# Designing a minibinder for an HTH marR-type domain-containing protein from Sulfolobaceae

Target sequence: MDYTLSETAQKLLVALLKKDGVTIRELIDLAEVNNTPALRALEELQKYKLIREERETTFPRRRLIYLTDDGKYVATRIKEIMEVLVKNHPPI

Starting binder sequence: DEEDEEIAELVEEYGDLVKKPVERAYALARAGILTRREARRIAREYIRLAREVRDVLKRKAEEQ

All structures and binding effects described here are computed predictions, not measurements.

## V56I + K60R

What happens when two residues in the binder's third helix are swapped for larger relatives?

Result: Predicted binding is reduced, so the starting sequence remains the working design. Ile56 meets the same target residues as valine does: Asp70, Tyr73 and Val74. Arg60 keeps lysine's salt bridge to target Asp70 and its contact with Tyr48, but no longer lies snugly against Lys49 and Asp70. The broad guanidinium group may fit less well here, although either mutation could be responsible.

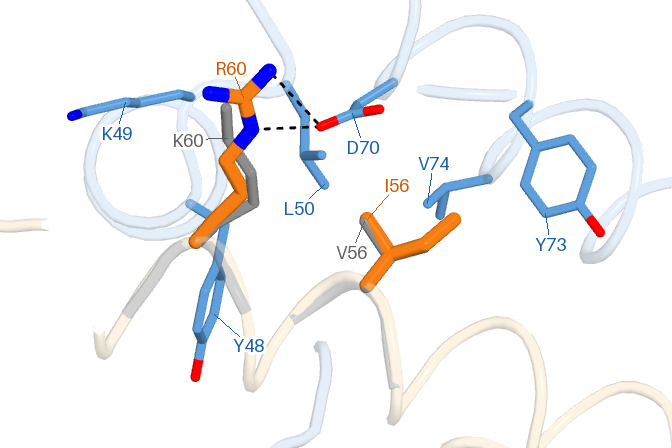
V56I + K60R beside target Tyr48, Lys49, Asp70, Tyr73 and Val74, with old side chains in gray, new ones in orange and target residues in blue. Here and below, any dashes link polar atoms that lie close in one sampled model; only those that persist from model to model count as bonds in the text.

## V18G + R59E

How does the binder respond to a glycine in its first loop and a charge reversal in helix 3?

Result: This mutant ranks better and becomes the working design. Position 18 has no lasting target contact before or after, and Glu59 gives up arginine's salt bridge with target Asp70. Binder Tyr46 also leaves target Val84. However, binder Leu17 now rests against target Gln10 and hydrogen-bonds to it through its backbone. Glycine's flexibility may let the loop settle there, but the two mutations are not tested separately.

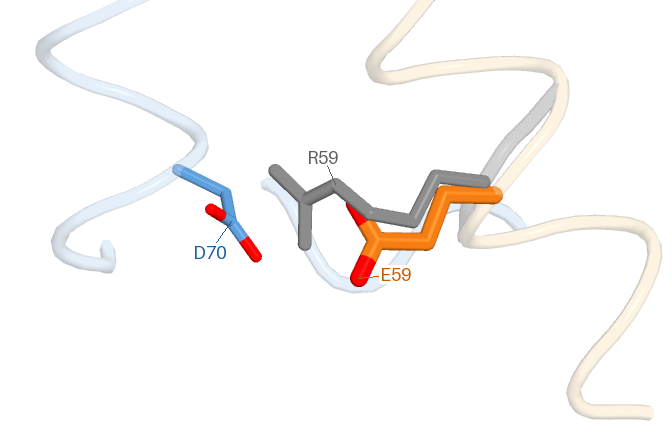
R59E, shown with target Asp70.

## A25V + K60P

What follows from placing valine in helix 2 and proline near the end of helix 3?

Result: The pair is predicted to destabilize the complex greatly and is dropped. Pro60 only grazes target Tyr48, Lys49 and Asp70, and lysine's salt bridge to Asp70 is gone. Proline also lacks the backbone NH needed for helical hydrogen bonding, making it the likelier culprit. Val25 loses alanine's faint contact with target Leu85, and binder Leu17 detaches from target Gln10.

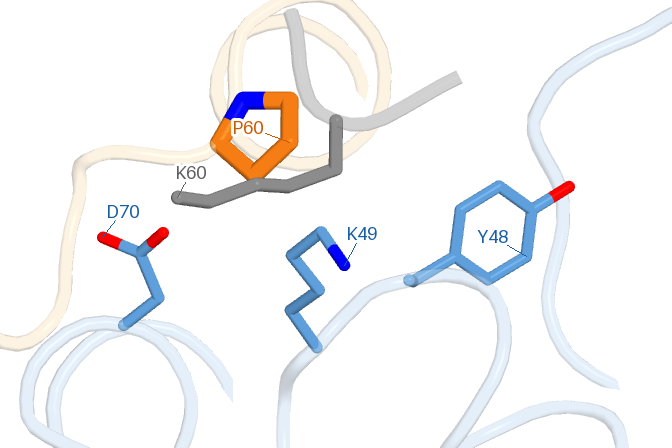
K60P, shown with target Tyr48, Lys49 and Asp70.

## R24M + I42L

What is the effect of methionine in helix 2 together with leucine in helix 3?

Result: The mutant underperforms in silico, and the working design stays. Met24 lies against target Leu85, as arginine does. Leu42 retains target Val84 and Asn88 but loses Leu85, while binder Glu45 comes away from Val84. Moving the side-chain branch may loosen this hydrophobic patch, though removing Arg24's charge could also matter.

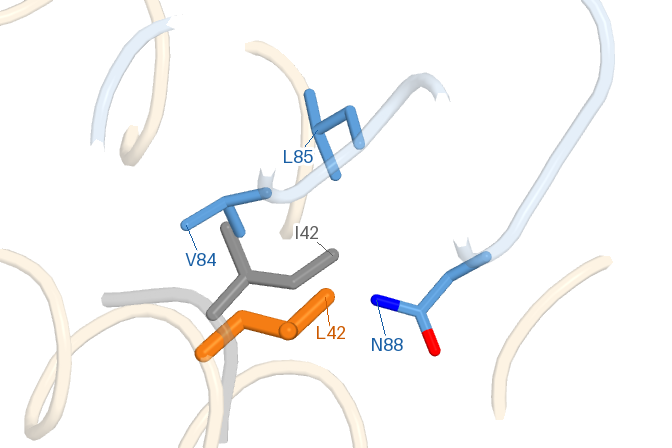
I42L, shown with target Val84, Leu85 and Asn88.

## D16S

Does it matter whether position 16, in the first loop, is aspartate or serine?

Result: Predicted binding is improved, and Ser16 is carried forward. Asp16 sits against target Tyr3, with a backbone hydrogen bond to Thr4. Ser16 instead makes a backbone-to-backbone bond with target Leu5, and binder Leu17 reaches target Ile78. A small, neutral side chain plausibly lets the loop lie more comfortably along the target's N-terminal segment. The gain comes despite lost binder contacts with target Val84 and Leu85.

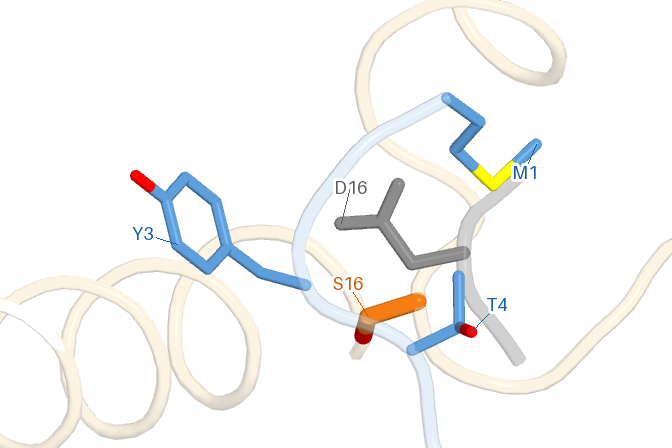
D16S, shown with target Met1, Tyr3 and Thr4.

## S16D + L49I

What happens when aspartate returns to the loop and Leu49, in helix 3, becomes isoleucine?

Result: The mutant is far inferior by the score, so Ser16 and Leu49 are kept. Asp16 touches target Thr4 but lacks the backbone bond to Leu5, consistent with the preference for serine just seen. Ile49 meets the same target residues as leucine: Arg77, Glu80 and Ile81. Its β-branched side chain is less suited to a helix and may add to the penalty, though the contacts show no such cost.

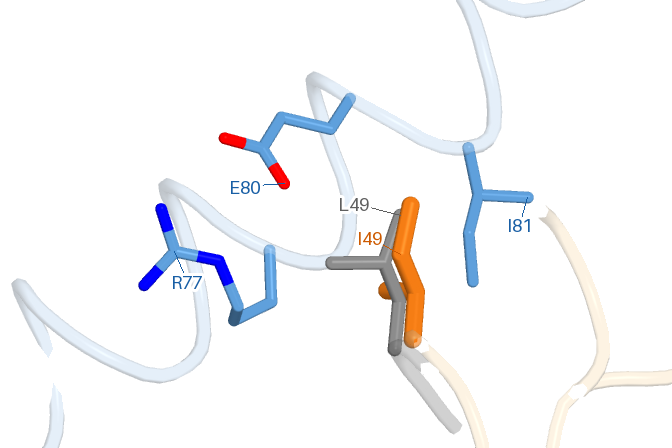
L49I, shown with target Arg77, Glu80 and Ile81.

## E45Q + K58R

How does helix 3 fare with one acid neutralized and one lysine exchanged for arginine?

Result: The pair ranks worse and is not adopted. Glu45 sits near the like-charged target Glu80, whereas Gln45 avoids that repulsion and rests on Val84. Arg58 preserves lysine's contact with target Tyr3. Binder Arg24 and Ile42 regain target Leu85, while binder Arg54 loses Tyr3. Most of this looks favorable, so the contacts do not readily explain the outcome.

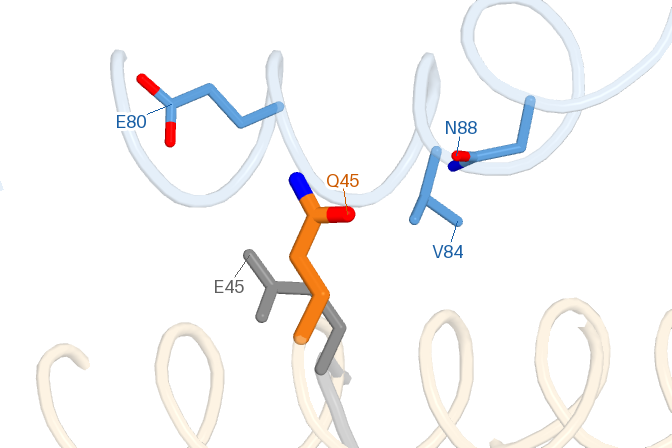
E45Q, shown with target Glu80, Val84 and Asn88.

## L57A

What does shortening Leu57, in helix 3, to alanine do?

Result: Predicted binding is sharply reduced, and the working design keeps leucine. Leu57 nestles among target Tyr3, Thr4, Leu5 and Tyr48, while alanine reaches only the two tyrosines. The binder shifts on the target, making some new contacts but losing those of its Leu17 with Ile78, Pro21 with Ile81 and Ile42 with Asn88. This single mutation suggests that leucine's hydrophobic bulk anchors the whole pose.

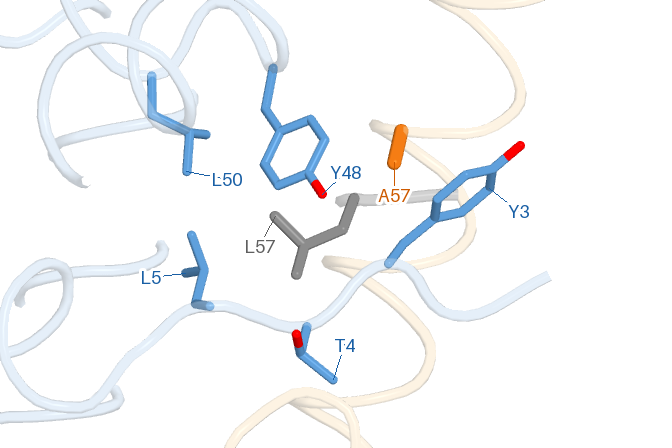
L57A, shown with target Tyr3, Thr4, Leu5, Tyr48 and Leu50.

## G15E + R54Q

What comes of glutamate in the first loop combined with glutamine in helix 3?

Result: Predicted binding is essentially unchanged, and neither mutation is kept. Glu15 loses glycine's glancing contacts with target Met1 and Thr4. Gln54 stays against target Tyr3, as arginine does, and adds a hydrogen bond to its backbone. The loop trades partners: binder Ser16 bonds to target Thr4 and Gln10 instead of Leu5, and binder Leu17 leaves Gln10. Gains and losses appear to cancel.

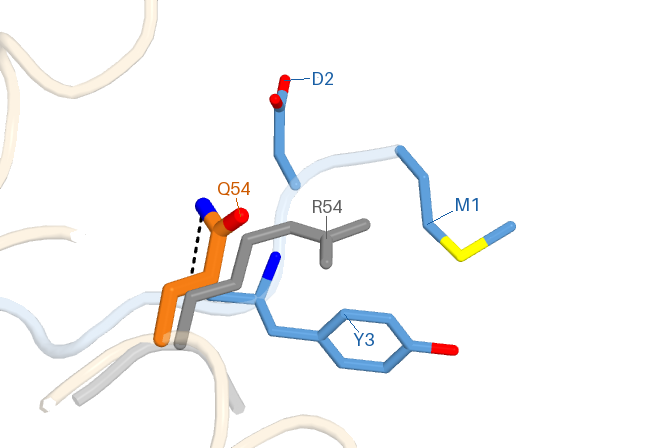
R54Q, shown with target Met1, Asp2 and Tyr3.

## L17S

What happens when the loop residue Leu17 becomes a small, polar serine?

Result: The mutant ranks far worse and is discarded. Leu17 contacts target Leu5, Gln10 and Ile78, with a backbone hydrogen bond to Gln10, whereas Ser17 merely brushes Thr4. The losses spread: binder Ser16 lets go of target Leu5, Lys20 loses its salt bridge with target Glu7, and Pro21 leaves target Ile81. Leucine's nonpolar side chain seems to hold this whole stretch in place.

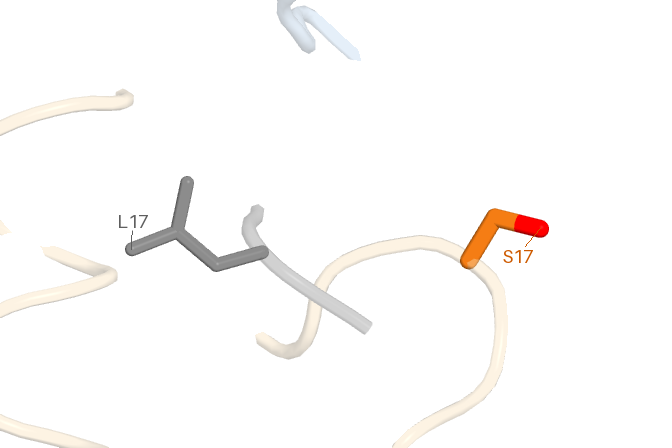
L17S, with the old binder overlaid on the new pose and no target residue near enough to draw.

## L17H + L28T

How does the design fare with histidine at loop position 17 and threonine in helix 2?

Result: It underperforms heavily in silico, and both leucines stay. His17 touches target Thr4 and hydrogen-bonds to the Leu5 backbone, but gives up leucine's contacts with Gln10 and Ile78. The Ser16 backbone bond and the Lys20 salt bridge disappear again. Thr28 also loses leucine's contact with target His89. A polar ring probably substitutes poorly for Leu17, although both mutations remove hydrophobic surface.

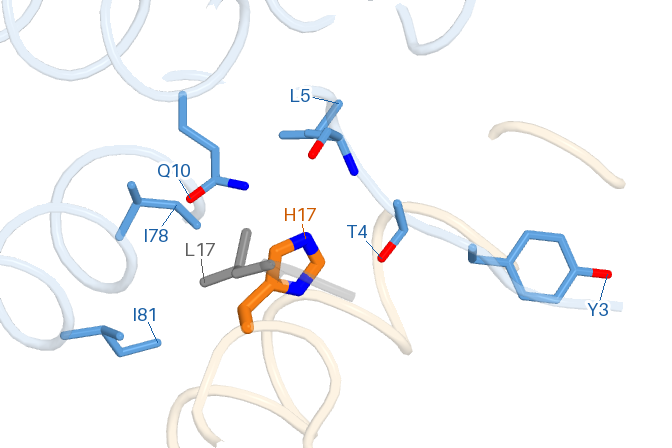
L17H, shown with target Tyr3, Thr4, Leu5, Gln10, Ile78 and Ile81.

## E13D + L34N

What is the effect of a shorter acid in helix 1 and asparagine in the second loop?

Result: These mutations are predicted to destabilize the complex and are set aside. Asp13 loses glutamate's marginal contact with target Met1, and position 34 only skims target Asn88 with either side chain. Elsewhere, binder Pro21 and Ile42 lose target Ile81 and Val84, respectively. The effect may therefore be indirect, perhaps through the binder's own fold.

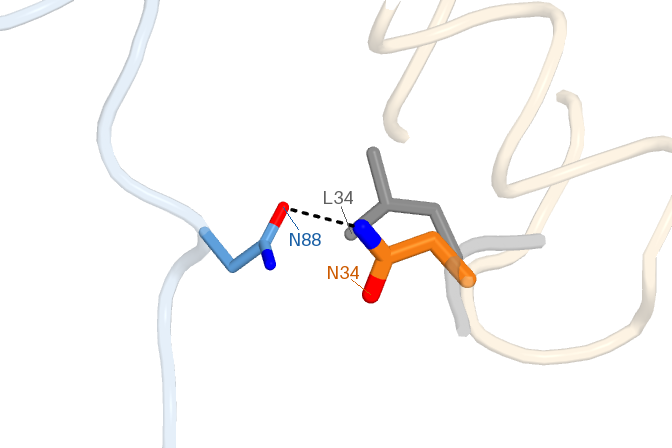
L34N beside target Asn88, with the old binder overlaid on the new pose.

## G15P + L17Y

What happens when the first loop receives both a proline and a tyrosine?

Result: The mutant is inferior by the score, leaving the working design as it is. Pro15 has no lasting target contact. Tyr17 reaches target Ile81 and hydrogen-bonds to the Tyr3 backbone, in place of leucine's contacts with Leu5, Gln10 and Ile78. Binder Ser16 switches from target Leu5 to Gln10, and the Lys20 salt bridge breaks. The large ring, the rigid proline or both may be displacing the loop.

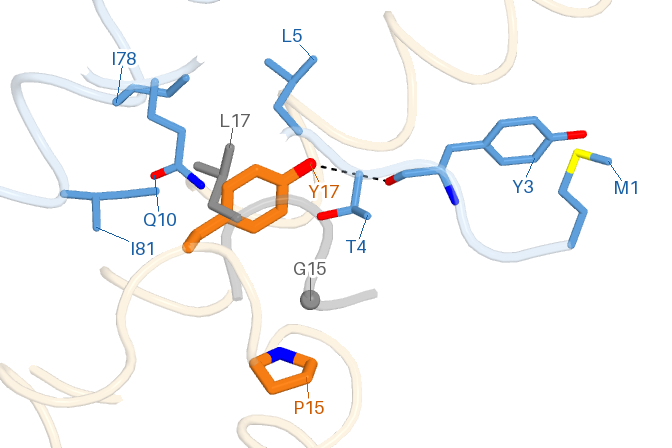
G15P + L17Y, shown with target Met1, Tyr3, Thr4, Leu5, Gln10, Ile78 and Ile81.

## L10K + A39V

What follows from lysine in helix 1 and valine early in helix 3?

Result: This mutant outperforms the working design in silico and replaces it. Neither position contacts the target steadily, before or after. Binder Ser16 trades its bond with target Leu5 for hydrogen bonds to Thr4 and Gln10, and binder Leu17 leaves Gln10 and now lies against Met1. A similar Ser16 rearrangement accompanies G15E + R54Q without benefit, so the contacts do not explain the gain. An effect on the binder's own fold is possible.

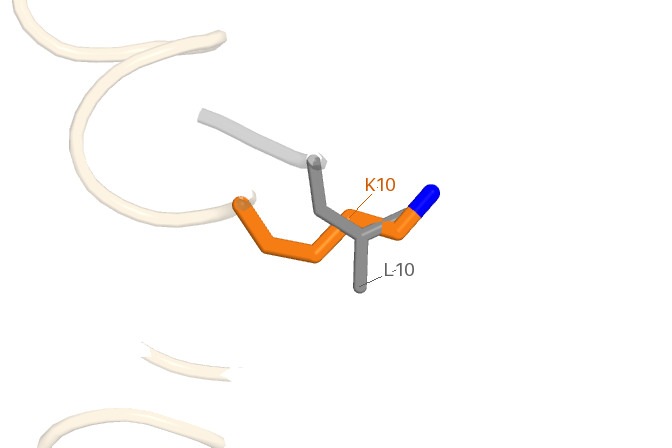
L10K, with no target residue near enough to draw.

## L17I + A50V

How do two β-branched residues, one in the first loop and one in helix 3, affect the design?

Result: Predicted binding is greatly reduced, and the pair is rejected. Ile17 contacts target Thr4 instead of Met1. Val50 presses against target Ile81, which alanine only grazes. Binder Gly18 gains a backbone bond to target Gln10, but binder Ser16, Arg54 and Ala61 lose packing with Thr4, Tyr3 and Tyr48, respectively. Isoleucine's shape may unsettle the loop, or valine may crowd the interface.

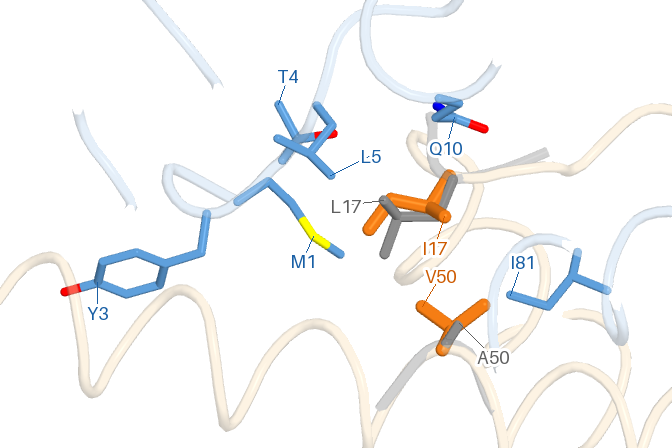
L17I + A50V, shown with target Met1, Tyr3, Thr4, Leu5, Gln10 and Ile81.

## I33T + R54L

What happens with threonine in the second loop and leucine at position 54 of helix 3?

Result: The mutant ranks far worse, and the working design stands. Thr33 loses isoleucine's light touch on target His89. Leu54 keeps target Tyr3 but, unlike arginine, misses Met1, and binder Ser16 no longer nestles against target Thr4. Since glutamine at 54 appears tolerated in an earlier pair, this site may prefer a polar tip to a purely hydrophobic one. Thr33 could also contribute.

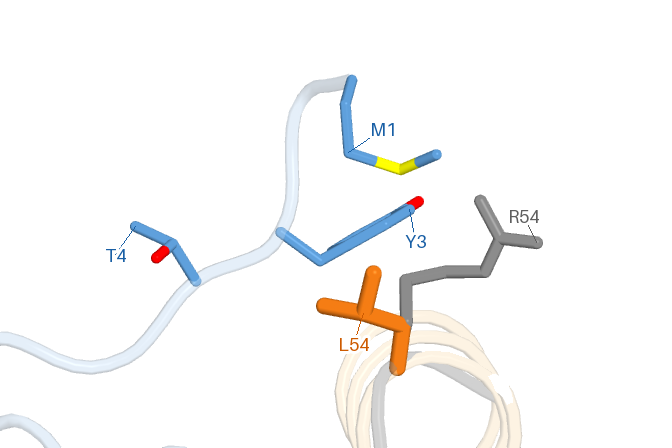
R54L, shown with target Met1, Tyr3 and Thr4.

## The final design

The best design carries L10K + D16S + V18G + A39V + R59E. It ranks far better than the start, and its interface is predicted with confidence.

Final binder sequence: DEEDEEIAEKVEEYGSLGKKPVERAYALARAGILTRREVRRIAREYIRLAREVRDVLKEKAEEQ

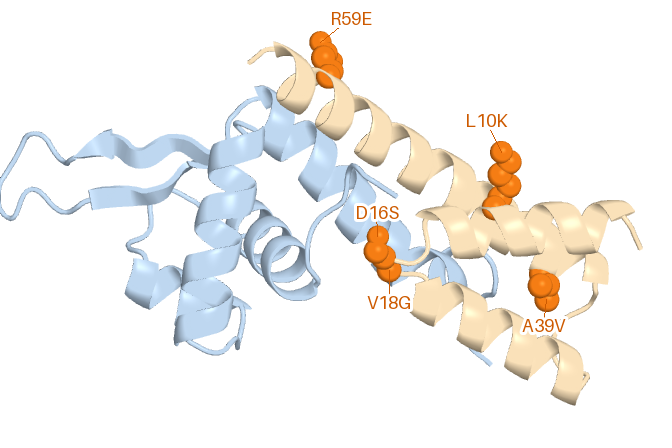
The final complex, with the target in pale blue, the binder in pale orange and side chains that differ from the start as orange spheres.

## What this target wants from a binder

The predictions favor a long helix with well-fitted nonpolar side chains. Binder Leu57 has the clearest support, sitting among target Tyr3, Thr4, Leu5 and Tyr48. Binder Ile42, Tyr46, Leu49, Val53 and Val56 extend the interface over target Val84, Ile81, Arg77, Val74 and Tyr73, while Arg24 and Leu28 cover Leu85. Salt bridges join binder Lys20 to target Glu7, Glu52 to Arg77 and Lys60 to Asp70. The one from Arg59 appears dispensable.

In the first loop, the predictions favor small, neutral serine over aspartate at 16, and leucine at 17, where every replacement tried belongs to a lower-ranking mutant. Position 54 seems to suit a long, polar-tipped side chain beside target Tyr3.

They disfavor shrinking Leu57 or Leu17. With less certainty, because these mutations come in pairs, they also disfavor proline at 60 and even conservative swaps along the helix 3 contact face. An added contact is no guarantee of better predicted binding, and positions away from the target can still matter.